# Side-chain replacements in an antibody Fv against a plasmid stabilization protein

The target is a plasmid stabilization protein from Pseudomonadota.

Target sequence: MKPLRLSDEARIELLRETAYYESKREGAGKRFREAVAASFDLIRRFPAGGAPGPASTRRTKVRGFPFTVVYRDESAAVVVFAIAPDRHQPGYWLPRTD

Starting Fv, numbered sequentially along each chain: VH: QVQLVQSGAEVKKPGASVKVSCKASGYNLIDYIMNWMRQAPGQGLEWMGWIWPQFNIITYADKFQGRVTFTLDTSISTAYMELSRLRSDDTAVYYCAREDLKRLGIIDYWGQGTLVTVSS VL: DVVMTQSPLSLPVTLGQPASISCRSSQSLLYRGGNTYLHWYLQKPGQSPQLLIYLVSNRFSGVPDRFSGSGSGTDFTLKISRVEAEDVGVYYCMQNLLTPNTFGQGTKLEIK

Structure prediction before any mutation:
């Protein structure tokens, strides 16, 4: 399996949302991370399985949370550009794909 | 309470490899990012990369890409850093340090350091 | 890479007097509408680094209130209101907004 890498912006989004959910209920941050990890595992196994999008990206929902993983299958790695809130302006992450 | 205990000092010849261990206690290794840093004698700190166990994601600083490998053995709560094709300028104290996810990626506790000396 | 520049690199201080250390980053450490990823560490003689201040101004657990951090964007300051003997060591600023994570060169604080 190809390695998965996070953009710096995606890493910060993941850390921020983990902290947010944990602040609302003990253990919710861990549940959020487990859901994201499951999405990453699915993406690694089936990189063509996500819905297509701009700049040759694909997206996969985070089960149980209002987030979508935005990624691109590249030759050396699968690159995750965003852990995007479903309510955020569509495509706000596009500058990260350059 | 939180402790990171590293393996002992090593002396290596150029071209060899070294594998430094970092045993974690007082917390669950898989719930935190493990960072690796080094400090050459009389010099500052240099980040080598990190491993994020929950996601099975590893990032190496470009300088070390191709020579460094981070691994885990969660059954004994231990992280490893292996550096290959050693050069004299790899002589340094090597540190593991955990990164707290609840405090937005803060590196809070460090191991005691492992001196690796590379001499011909 | 983000370059972190500390000044001074050597800081002799009289016991009981204040000390101030500056750190400048080559680009903003503010994440859009959120936190600023600048941290301070102390490495006492013969020891590994220990966290003092995280996210610019938050004291880590057990850090005395004589330590304070301030700054924004690219310019940051660590202050010690009254230097004690136990404060001797090398102080580092560090950023972890952008990969690779980078440290300042260090400021060696000594009692004169």

Every structure and every effect on binding described here comes from computation rather than experiment.

1. The heavy-chain Q54L + light-chain L97D variant is built from the starting design, the first reference, and is predicted to be much the weaker binder. In the reference, Q54 hydrogen-bonds to target R33 and L97 rests against target I12. The variant cannot be placed reliably, but a lost hydrogen bond and a charge beside isoleucine are both plausible costs.

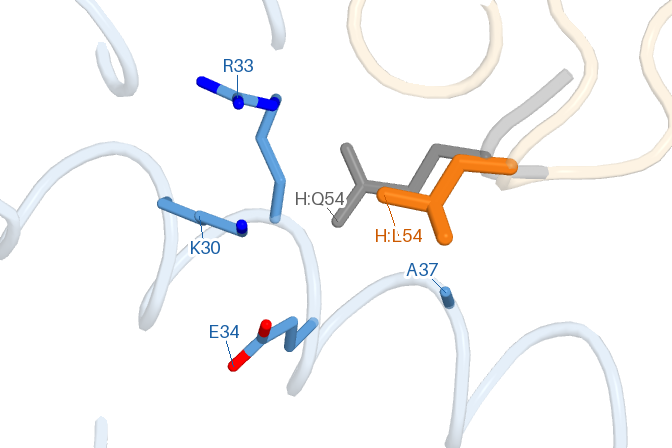
Heavy-chain Q54L is overlaid on the reference pose near target R33, with the old side chain gray, the new one orange and target residues blue. Dashes in these pictures mark polar contacts in a single prediction; a bond that most other predictions lack is treated as absent in the text.

2. Compared with the reference, heavy-chain W50E + light-chain N35F is predicted to bind better. Where tryptophan lay against target R11, glutamate forms a salt bridge, although light-chain N96 loses its backbone hydrogen bond to that arginine. Position 35 makes no lasting contact in either form, so charge pairing is the likelier explanation. This variant becomes the reference.

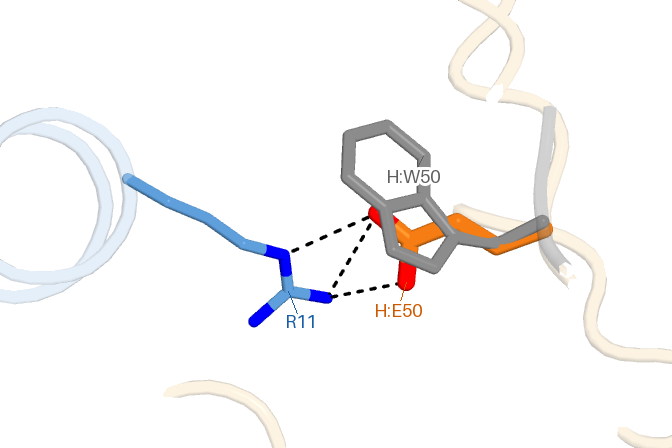
Heavy-chain W50E is shown beside target R11.

3. Introduced into this binder, heavy-chain D31S + light-chain Y37W is a predicted setback. Serine gives up the salt bridge to target K30, while tryptophan meets target R16 and A19 instead of I12. The pose shifts, gaining light-chain contacts but losing heavy-chain contacts with target L6 and R44, apparently a poor exchange.

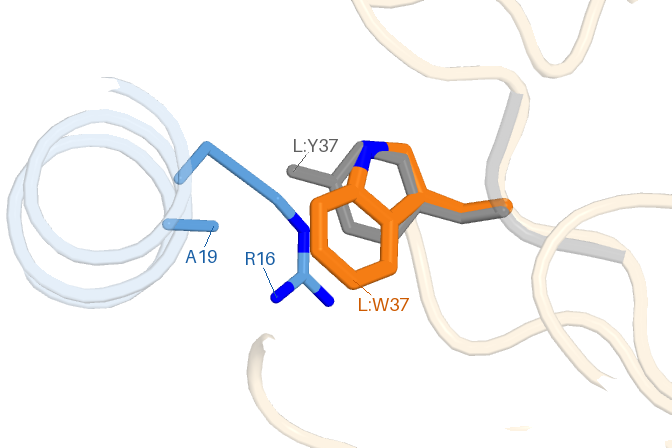
Light-chain Y37W is shown near target R16 and A19, with the old binder overlaid on the new pose.

4. The expected effect of heavy-chain F55W + I57M is much weaker binding. In the reference, F55 sits among target L14, R33, V36, A37 and F40, and I57 covers target L4, L6 and F40. No dependable pose emerges for the variant; this largely hydrophobic patch may not accommodate the larger ring or the longer methionine.

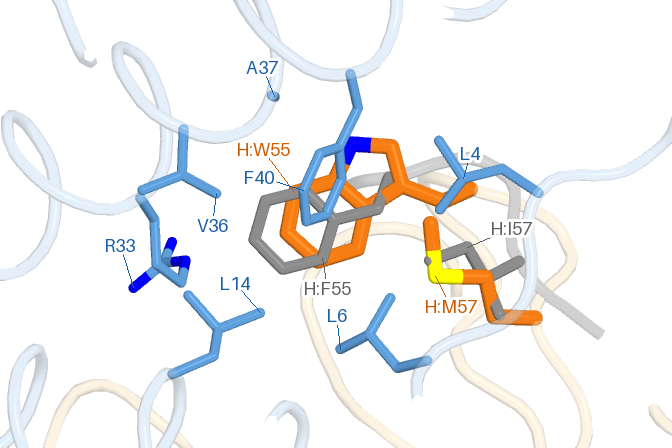
Heavy-chain F55W + I57M is shown with target residues including L4, L6, L14 and F40.

5. Built from the reference, heavy-chain I33Q + F55Y is modelled as by far the weaker binder. The original I33 only grazes target R11 and L15, whereas F55 is closely surrounded. Burying a tyrosine hydroxyl there could be costly, but the variant's pose is uncertain and glutamine may share responsibility.

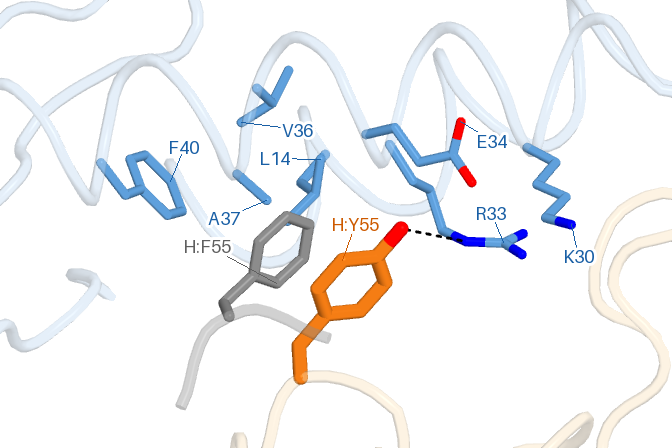
Heavy-chain F55Y is shown among target L14, R33, V36, A37 and F40.

6. Set against the reference, heavy-chain W52F + N56M has about equivalent computed binding. Tryptophan touches target L6, R11, L14 and L15, whereas phenylalanine reaches only L14. Methionine keeps the backbone hydrogen bond to target R44 and also lies against that residue, so loss and gain may cancel. Neither replacement is kept.

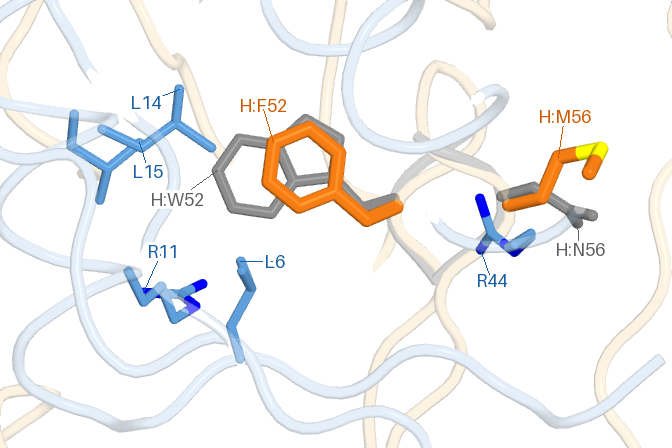
Heavy-chain W52F + N56M is shown with target L6, R11, L14, L15 and R44.

7. In this binder, heavy-chain D31Y + I33L is a large predicted setback. Tyrosine removes the charge that pairs with target K30, and leucine alters the branching near target R11 and L15. Without a reliable pose, the contacts cannot establish the cause.

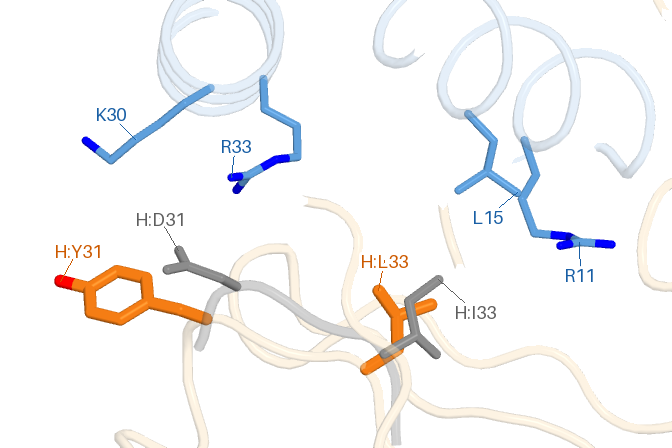
Heavy-chain D31Y + I33L is shown with target R11, L15, K30 and R33.

8. With heavy-chain N56Y + I57F, binding is expected to become far weaker. The reference bonds to target R44 through the backbone at N56 and fits I57 against target L4, L6 and F40. The variant finds no convincing placement, perhaps because two added rings crowd this part of CDR-H2.

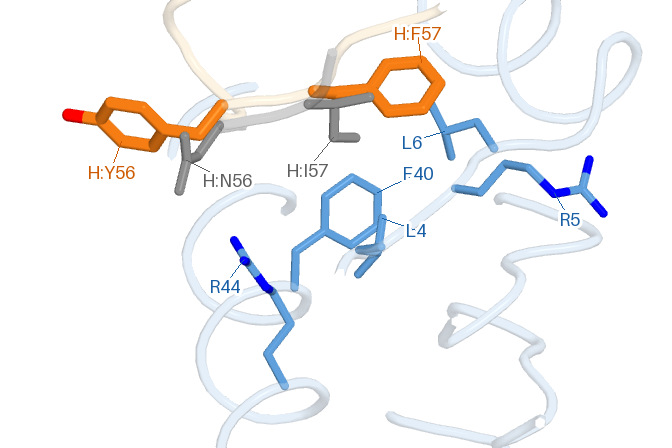
Heavy-chain N56Y + I57F is shown near target L4, L6, F40 and R44.

9. The light-chain R32N + T99S variant, made from the reference, is predicted to be the stronger binder. Asparagine makes no stable contact but removes a positive charge close to target R96. Serine retains the backbone hydrogen bond to target D8 while losing threonine's additional bond. Relief of repulsion is the more plausible source of the gain, and both replacements enter the reference.

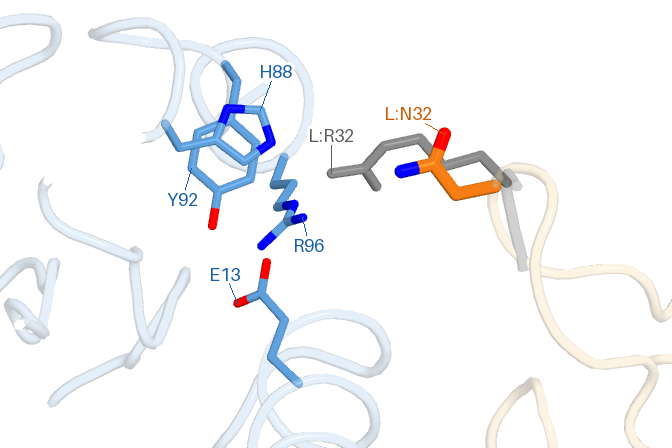
Light-chain R32N is shown with target E13, H88, Y92 and R96.

10. Against this new reference, heavy-chain E50Y + light-chain Y31H has far worse computed binding. Tyrosine touches target R11 but cannot form the salt bridge. Histidine keeps contact with target I12 while losing E9 and the hydrogen bond to R96. The bridge from heavy-chain D31 to target K30 also disappears, and a restored backbone bond between light-chain N96 and target R11 evidently cannot compensate.

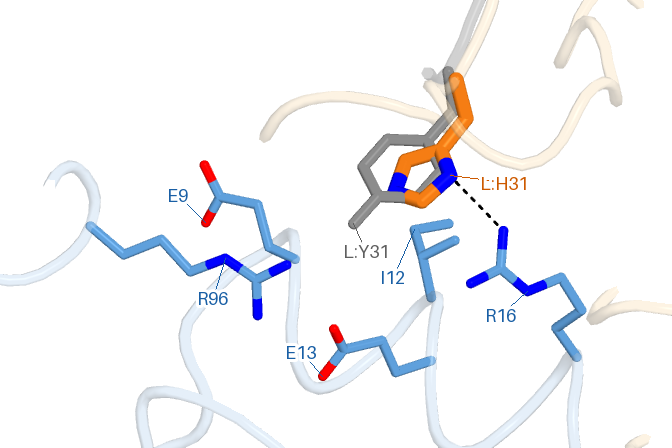
Light-chain Y31H is shown near target E9, I12 and R96.

11. Introduced together, heavy-chain L101T + light-chain S99Y is a major setback for predicted binding. Threonine contacts target L15 where leucine contacted R33. Tyrosine keeps the backbone bond to target D8, lies against D8 and R11, and hydrogen-bonds to R11. These contacts do not explain so large a loss.

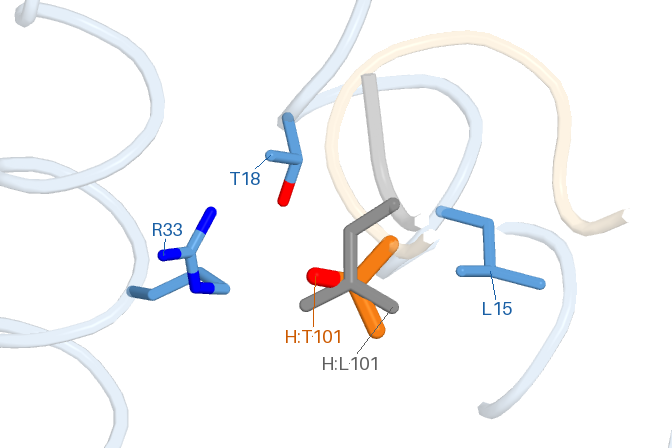
Heavy-chain L101T is shown with target L15, T18 and R33.

12. Heavy-chain D31E + F55P is expected to leave binding about unchanged. Glutamate loses the bridge to target K30. Proline retains contact with target L14, R33, A37 and F40, but not V36 or the backbone bond to R44, and neighbouring heavy-chain W52 and Q54 rearrange their contacts. The patch may accept a smaller nonpolar ring more readily than an enlarged one. The reference stands.

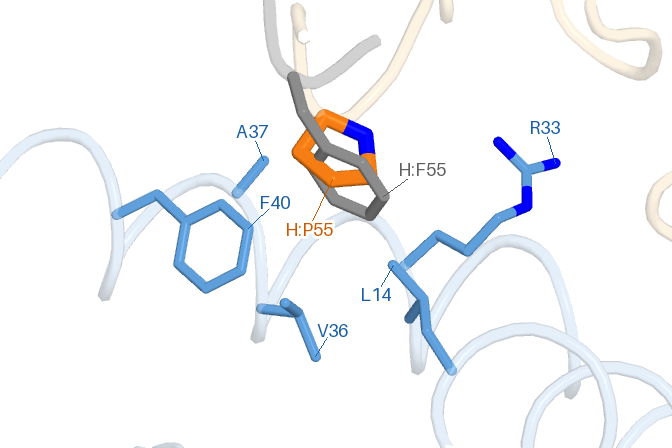
Heavy-chain F55P is shown among target L14, R33, V36, A37 and F40.

13. Derived from the reference, heavy-chain L104R + light-chain L97F is modelled as the weaker binder. L104 rests on target R16 and A19, whereas arginine only brushes L15 and A19. Phenylalanine preserves the contact with target I12. Despite contacts gained elsewhere, poorer packing and a positive charge near target R16 may account for the decline.

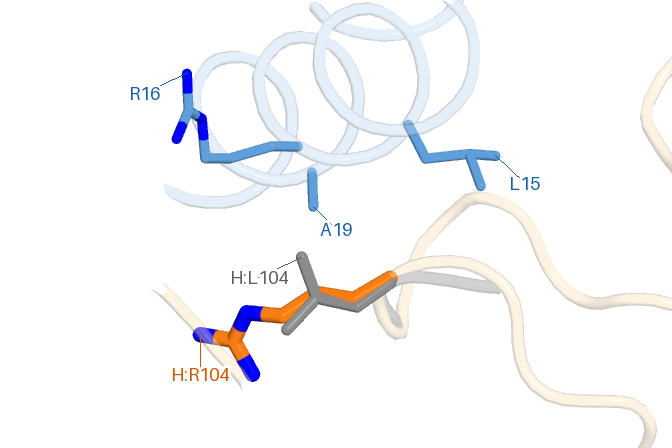
Heavy-chain L104R is shown with target L15, R16 and A19.

14. Relative to the reference, heavy-chain N56D + light-chain Y37T is computed to bind about equally well. The bond to target R44 persists, as suits a backbone interaction, but aspartate adds no salt bridge. Threonine loses contact with target I12, while heavy-chain L101 gains target L15. The pair is not carried forward.

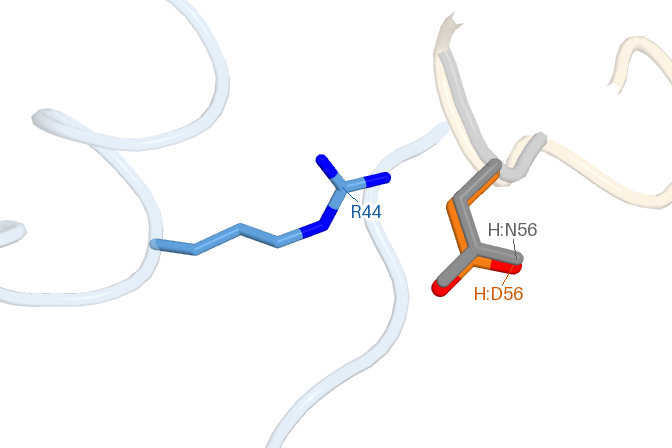
Heavy-chain N56D is shown beside target R44.

15. Introduced into the reference, heavy-chain Q54E + light-chain L98K is a predicted improvement. Glutamate still lies against target R33 and exchanges a hydrogen bond for a salt bridge. Lysine only skims target D8 and E9, where leucine pressed against D8, and heavy-chain L101 gains contact with target L15. The new bridge probably contributes most, although it is not tested alone. Both replacements are kept.

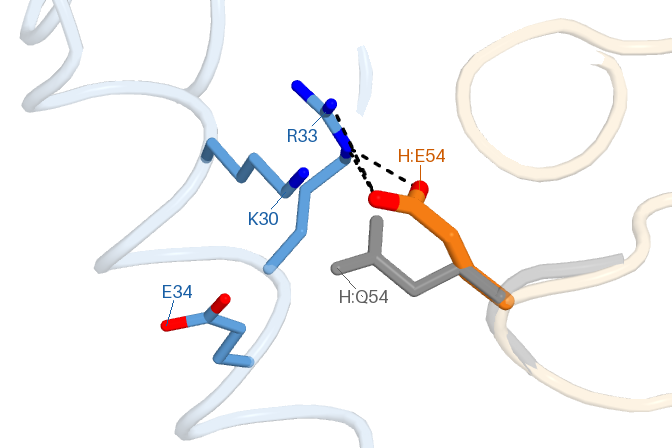
Heavy-chain Q54E is shown with target K30, R33 and E34.

The best design overall carries heavy-chain W50E + Q54E and light-chain R32N + N35F + L98K + T99S. It is predicted to bind far better than the starting design, through a confidently modelled interface.

Final sequence: VH: QVQLVQSGAEVKKPGASVKVSCKASGYNLIDYIMNWMRQAPGQGLEWMGEIWPEFNIITYADKFQGRVTFTLDTSISTAYMELSRLRSDDTAVYYCAREDLKRLGIIDYWGQGTLVTVSS VL: DVVMTQSPLSLPVTLGQPASISCRSSQSLLYNGGFTYLHWYLQKPGQSPQLLIYLVSNRFSGVPDRFSGSGSGTDFTLKISRVEAEDVGVYYCMQNLKSPNTFGQGTKLEIK

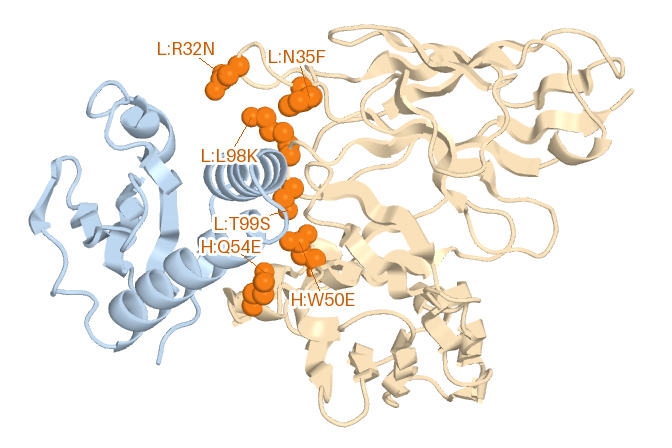
The whole final complex is shown with the target pale blue, the binder pale orange and side chains that differ from the start as orange spheres.

The predictions favor a binder that surrounds a close hydrophobic fit with complementary charges. Acidic side chains suit heavy-chain positions 50 and 99 opposite target R11, 54 opposite R33 and 31 opposite K30, while heavy-chain K102 pairs with target E22. Heavy-chain W52, F55 and I57 cover the nonpolar patch around target L6, L14 and F40, and heavy-chain L101 and L104 extend the packing along the helices. Light-chain Y31, Y37 and L97 gather around target I12, with Y31 also hydrogen-bonding to target R96. A neutral residue appears preferable at light-chain 32, and a small one at light-chain 99.

The predictions disfavor extra bulk at heavy-chain 55 and 57, positive charge near target R16 or R96, and removal of the polar partners of target R11 and R33. Because every replacement is tested in a pair, these preferences for single positions remain inferences.